How can a small protein grip a site where oily side chains lie among polar groups and exposed backbone? It must cover the former while replacing the hydrogen bonds that water offers the latter. Here the site spans loops and helices of molybdenum cofactor guanylyltransferase from Francisella, and its partner is a 91-residue minibinder. Every structure and binding effect below is computed, not measured.

Target: MSISTKKYAGIILAGGLSSRMGKDKSYLNINGKTFLQKSYETLHSVLGDHVYISGHYQGYKCLSDKYPKSGPASAILGISDYLLEDGYKKVVIIPVDMPYIEKSTILKGFERLAKFEAKAVIFDSYFLPCWLDIRNLNKAATTIQSPQNISIKKLLFDNMDCISIQSENIYAKNFININTPNDFNMLNGDKSK

Starting binder: MSERAVEIIKEVLKEDEKGGYAKYKIEKIKLVDEEGKEYEGLAKIWVKKEKYDEVVKALRSLKEVKEVFETKVEYEDWVLVLAFFKLKEEQ

Structure prediction before any mutation:
Amino acid sequence: MSISTKKYAGIILAGGLSSRMGKDKSYLNINGKTFLQKSYETLHSVLGDHVYISGHYQGYKCLSDKYPKSGPASAILGISDYLLEDGYKKVVIIPVDMPYIEKSTILKGFERLAKFEAKAVIFDSYFLPCWLDIRNLNKAATTIQSPQNISIKKLLFDNMDCISIQSENIYAKNFININTPNDFNMLNGDKSK
Amino acid sequence: MSERAVEIIKEVLKEDEKGGYAKYKIEKIKLVDEEGKEYEGLAKIWVKKEKYDEVVKALRSLKEVKEVFETKVEYEDWVLVLAFFKLKEEQ
């Protein structure tokens, strides 16, 4: 598959549900680049300009989430119409808090989606990143009664018949997620101050 | 035996955590690095810049810690380091 085909899109999920309790992970920084910028550059290297942010971020192409302040599945469902209408066939969804996802992992997920003629593919038990067939995602979206209340696991396995692939030749750092120090403090409920 | 590494990491970080210079979370993982080494534990450690070098040096001195990854991820005056370890010693 050649780079930058109209058939494939990439979506970065940024500004998640817990942003009120902690700072936006999109602005965490590695060597002068934000997580958002790093994630965008990785997807851009595979997909060219066919990369969008779920949410509102200055300087990026964004898709409005129909179900704001809901989980990742709701965000995916909320943008599915836009992707179908624009003629995309396949999409990769990556979370902004996994800044070490590599170009080769993005390519392998698309390859597996095509090879198995699958509706959805993930690696191991990591529900994100996920690769989805957009026509089937759109079909699933029309049958889900409460799109603002569905888990990513339920969307992938109950609605999209997701195939889980072993990550034998993918370096594990691809799947390490990073949270802010404030998330640790809020989770621990530190009261020793 | 399987929790010895966790206890030692916690002890190394104990005073800095009390002092507000470190925050950490320890997770059970299945990881294989690019050299094929396997790890079952990951400590995600945020350290204040003023204590960072001391903490990294202490972590690297622990035989229970098999790899220390200096991520270069920063948040205000916090810097993130990852420590990889095995929950079980083979042998």

Each candidate mutates the parent sequence, the best binder so far. Residues belong to the binder unless assigned to the target.

## Candidate 1

Q: Y24 grazes target F184, E34 rests on target Y171, and F84 lies against target I176. What do Y24R, E34I and F84Y do?

A: The candidate is predicted to bind more weakly. R24 remains peripheral, I34 adds target N169, and Y84 only brushes target I176. A hydroxyl may suit that nonpolar contact poorly, though any of the mutations could be responsible.

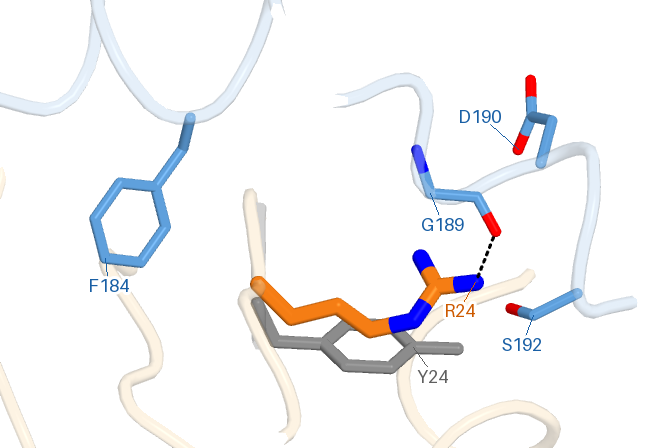
Y24R, with the old side chain gray, the new orange, and target F184, G189, D190 and S192 blue. Throughout, dashed lines are the polar contacts of just the one model drawn; some don't hold up in repeat predictions, and the text doesn't count them.

## Candidate 2

Q: K44 hydrogen-bonds to target N177, W46 bonds to the backbone of target N179, and K72 touches target N31. How do K44N, W46Y and K72N fare?

A: The modelled interface deteriorates. Y46 and N72 preserve their predecessors' contacts, but N44 loses the bonds to target N177, perhaps because asparagine is too short. Its share of the loss is uncertain.

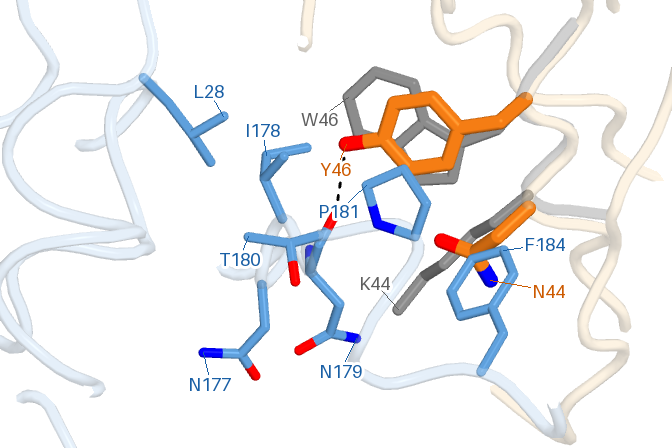
W46Y and K44N beside target N177, N179, P181 and F184.

## Candidate 3

Q: E74 pairs backbone to backbone with target N29. Does E74T matter?

A: Predicted binding is about the same, and the parent sequence stays. T74 makes the same hydrogen bond, which presumably depends little on the side chain.

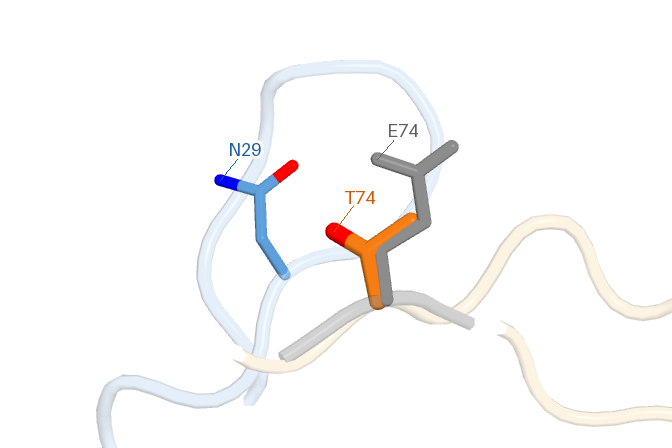
E74T beside target N29.

## Candidate 4

Q: V32 has no lasting contact, W46 covers target T180, P181 and F184, and V73 sits against target I30 and F35. What follows from V32M, W46L and V73L?

A: A large predicted loss. The binder cannot be placed reliably, so new contacts are unknown. Leucine lacks tryptophan's broad ring and hydrogen-bond donor, making W46L a plausible but unproven cause.

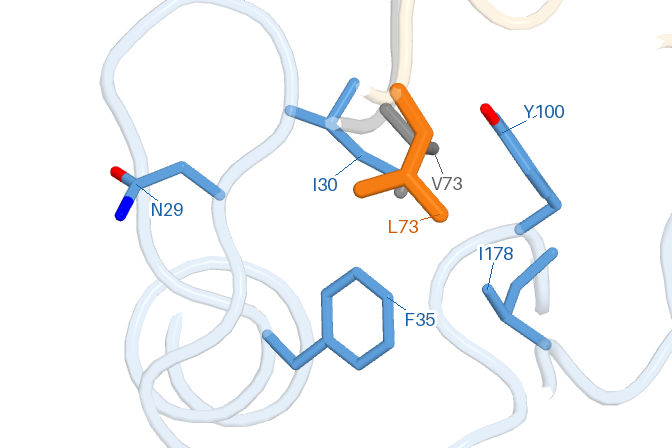
V73L among target I30, F35, Y100 and I178.

## Candidate 5

Q: K25 leans on target F184, K72 on target N31, and V73 on target I30 and F35. What about K25L, K72R and V73E?

A: This set is expected to hurt greatly, and no dependable complex emerges. One possible reason is the cost of burying glutamate's charge among hydrophobic side chains.

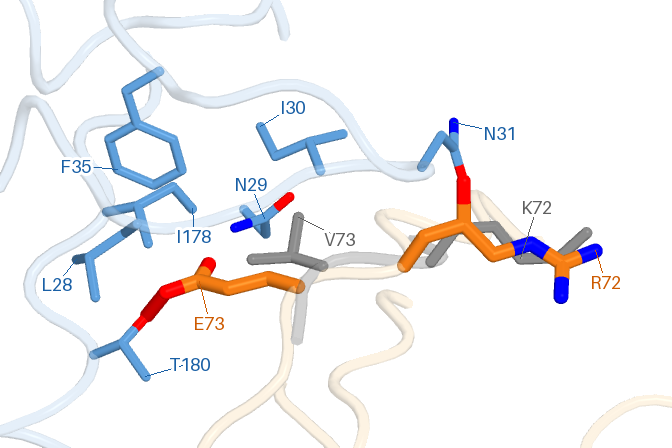
V73E and K72R near target I30, N31, F35 and I178.

## Candidate 6

Q: K44 bonds to target N177, V73 meets target I30 and F35, and L80 touches target I178. What happens with K44N, V73F and L80W?

A: The candidate is predicted to bind far more weakly, with no trustworthy arrangement to inspect. The larger aromatics may crowd the site, and K44N may again sacrifice hydrogen bonds.

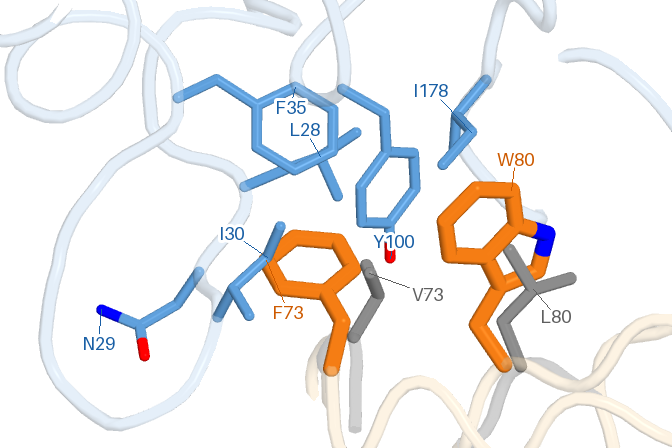
V73F and L80W, laid onto the parent's pose, with target I30, F35, Y100 and I178.

## Candidate 7

Q: I8, in the first helix, has no stable target partner, while K23 touches target P181 and K72 target N31. Where do I8V, K23N and K72D lead?

A: To a predicted loss. V8 stays unengaged, N23 shifts to target M186 and L187, and D72 only skims target N29, I30 and N31. Looser packing may contribute, but no single mutation can be blamed.

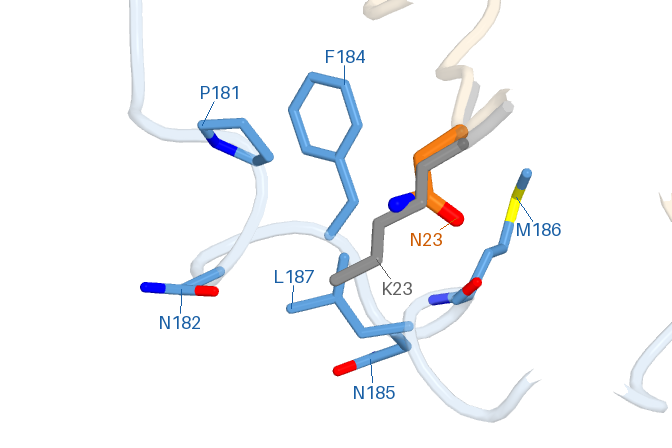
K23N with target P181, M186 and L187.

## Candidate 8

Q: Loop residue L31 touches target A172, E35 lacks a regular partner, and V73, on the fourth strand, meets target I30 and F35. How do L31N, E35K and V73I compare?

A: The modelled interface improves, and all three enter the parent sequence. I73 also reaches target I178, while N31 and K35 make no steady contact and E74 loses its bond to target N29. Isoleucine keeps valine's strand-friendly branching and adds a carbon, so it may fill the hydrophobic patch better, although its effect is not isolated.

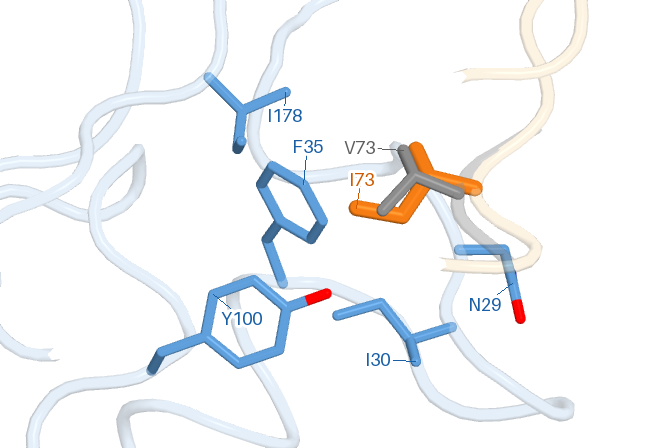
V73I among target I30, F35, Y100 and I178.

## Candidate 9

Q: D33 sits in a loop with no persistent target contact. What does D33W do?

A: The candidate is predicted to bind more tightly and becomes the parent sequence. W33 lies against target A172, K173 and I176, and pairs its backbone with that of target K173. Nearby, N31 hydrogen-bonds to target S167, V32 forms a backbone bond with target A172, and E34 makes a salt bridge with target K173.

The large ring probably anchors the loop where its neighbors can engage too. This apparently outweighs F69 leaving target Y100 and F84 leaving target I176.

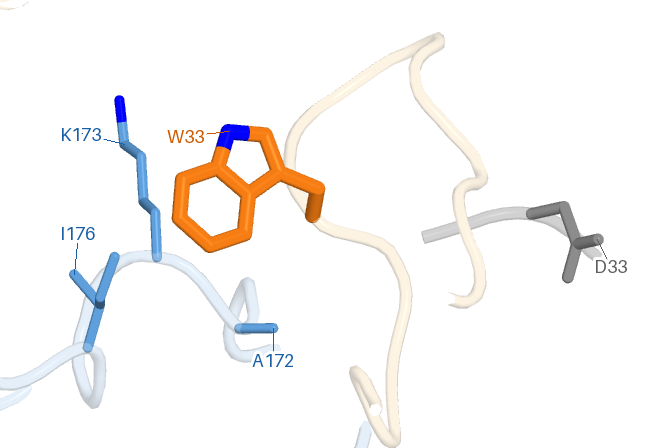
D33W, with the old binder laid onto the new pose, beside target A172, K173 and I176.

## Candidate 10

Q: N31 bonds to target S167, K72 now only brushes target N29, I30 and N31, and W78 rests on target P181. What comes of N31I, K72R and W78V?

A: The modelled interface deteriorates sharply. I31 trades the hydrogen bond for contact with target A172, which W33 gives up. R72 remains marginal, V78 scarcely reaches target P181, and K23 lets go of that proline. Despite new contacts elsewhere, uncovering the proline and rearranging the loop may both be costly.

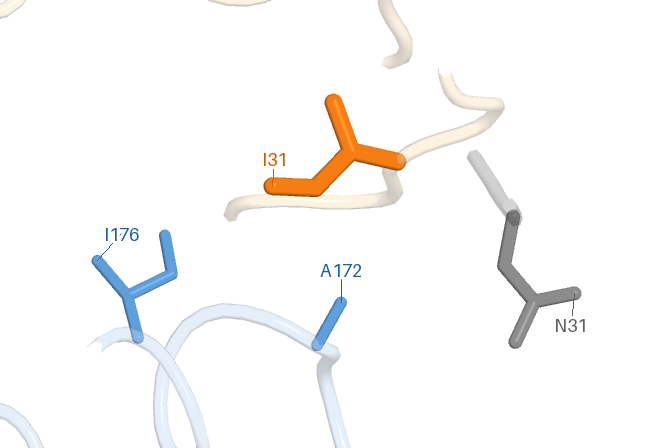
N31I, with the old binder laid onto the new pose, beside target A172 and I176.

## Candidate 11

Q: K25, on the first strand, lies against target F184. Does reversing its charge with K25E matter?

A: Predicted binding hardly moves, so K25 stays. E25 touches the same ring, and Y75 adds target N182. The contact likely relies on the carbon stem that lysine and glutamate share.

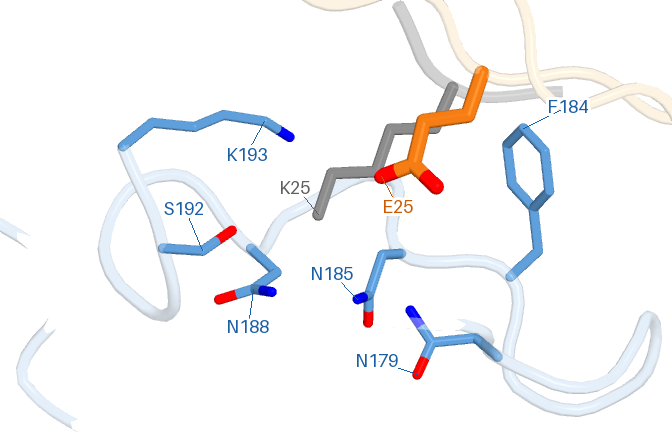
K25E near target F184, N188 and K193.

## Candidate 12

Q: K23 now bonds to the backbone of target P181 and touches target P181 and F184. What does K23N do alone?

A: The prediction is essentially level, and the mutation is not kept. N23 retains the bond and the target F184 contact while bonding to target N185, and N31 gains bonds to the backbone of target S167 and I170. Such additions may merely replace bonds to water.

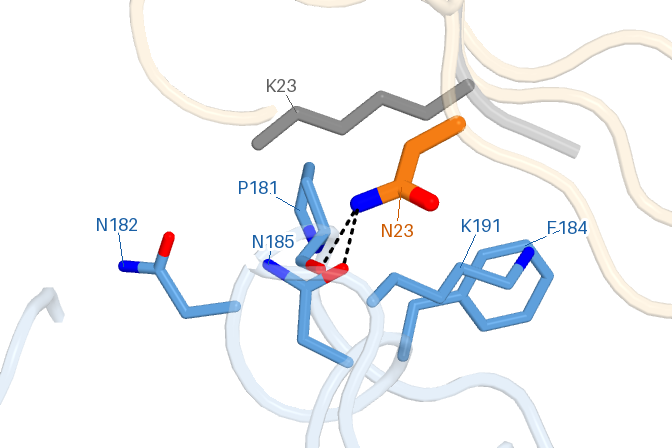
K23N beside target P181, F184 and N185.

## Candidate 13

Q: K44, on the second strand, touches target I176 and F184 and bonds to both backbone and side chain of target N177. How does K44Q fare?

A: It is expected neither to help nor to hurt, and K44 remains. Q44 keeps everything but the side-chain bond. Asparagine lost the backbone bond too in candidate 2, suggesting that reach matters more than charge.

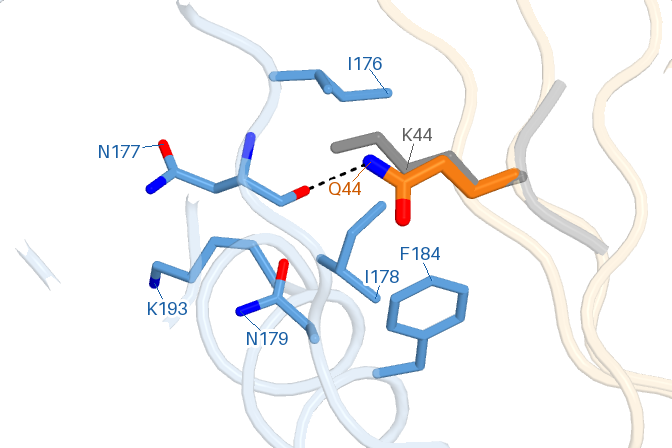
K44Q with target I176, N177 and F184.

## Candidate 14

Q: L42, on the same strand, contacts target I176. What does L42F change?

A: Little in predicted binding, so the parent sequence stands. F42 meets the same residue, and I73 picks up target I178 again. The bigger ring seems to find no additional partner.

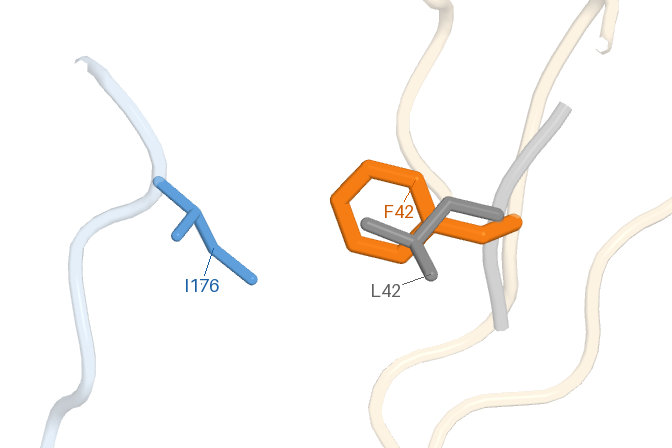
L42F beside target I176.

## Candidate 15

Q: I45 has no steady target contact, K72 grazes target N29, I30 and N31, and E74 is again backbone-paired with target N29. What results from I45V, K72D and E74T?

A: A predicted gain, and all three are carried forward. D72 forms a backbone bond with target N31, T74 keeps its pairing, and V45 stays unengaged. I73 gains contact with target Y100 and I178, and Y75 with target Y27, while binder N31 releases target S167.

Longer backbone pairing may seat the fourth strand better. Credit remains unclear, since E74T alone was neutral on an earlier parent and K72D was part of the loss in candidate 7.

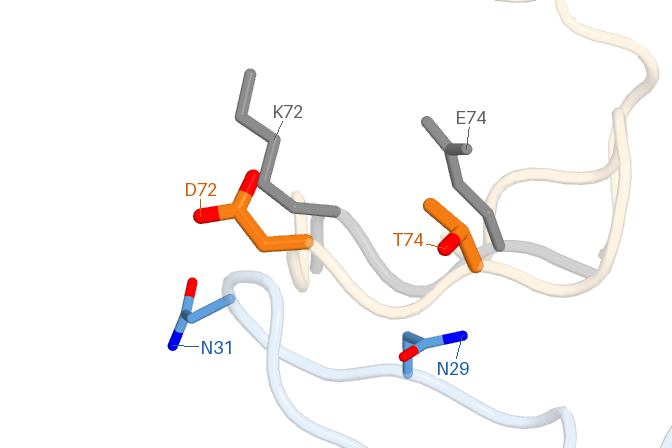
K72D and E74T beside target N29 and N31.

## What this target wants

Candidate 15 is the best overall and is predicted to bind far more tightly than the start. It carries L31N, D33W, E35K, I45V, K72D, V73I and E74T.

Final binder: MSERAVEIIKEVLKEDEKGGYAKYKIEKIKNVWEKGKEYEGLAKVWVKKEKYDEVVKALRSLKEVKEVFETDITYEDWVLVLAFFKLKEEQ

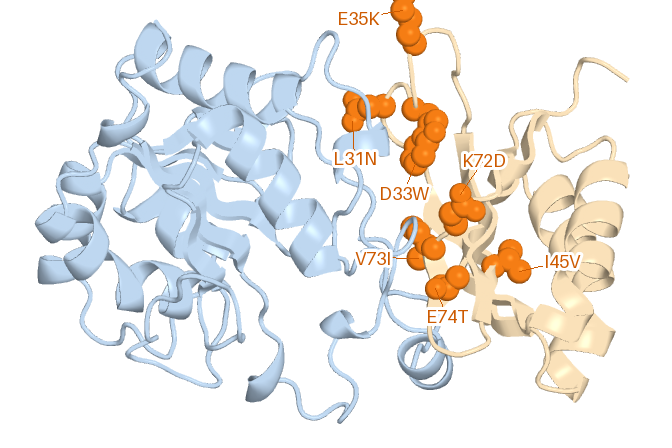
The final complex, with the target pale blue, the binder pale orange and the changed side chains as orange spheres.

The predictions favor hydrophobic anchors flanked by backbone hydrogen bonds. The clearest case is tryptophan at 33, against target A172, K173 and I176, with a backbone bond at 32 and a salt bridge from E34. Isoleucine at 73 fits target I30, F35, Y100 and I178, while positions 72 and 74 pair with the target backbone. Aromatic W46, Y75 and W78 gather around target P181, and a long hydrogen-bond donor at 44, lysine or glutamine, reaches target N177.

Positions 23, 25, 42 and 74 tolerate the single mutations tried. The predictions disfavor combinations that put small aliphatic residues at 46 or 78, asparagine at 44, or leucine, glutamate or phenylalanine at 73, although none of these mutations was tested alone.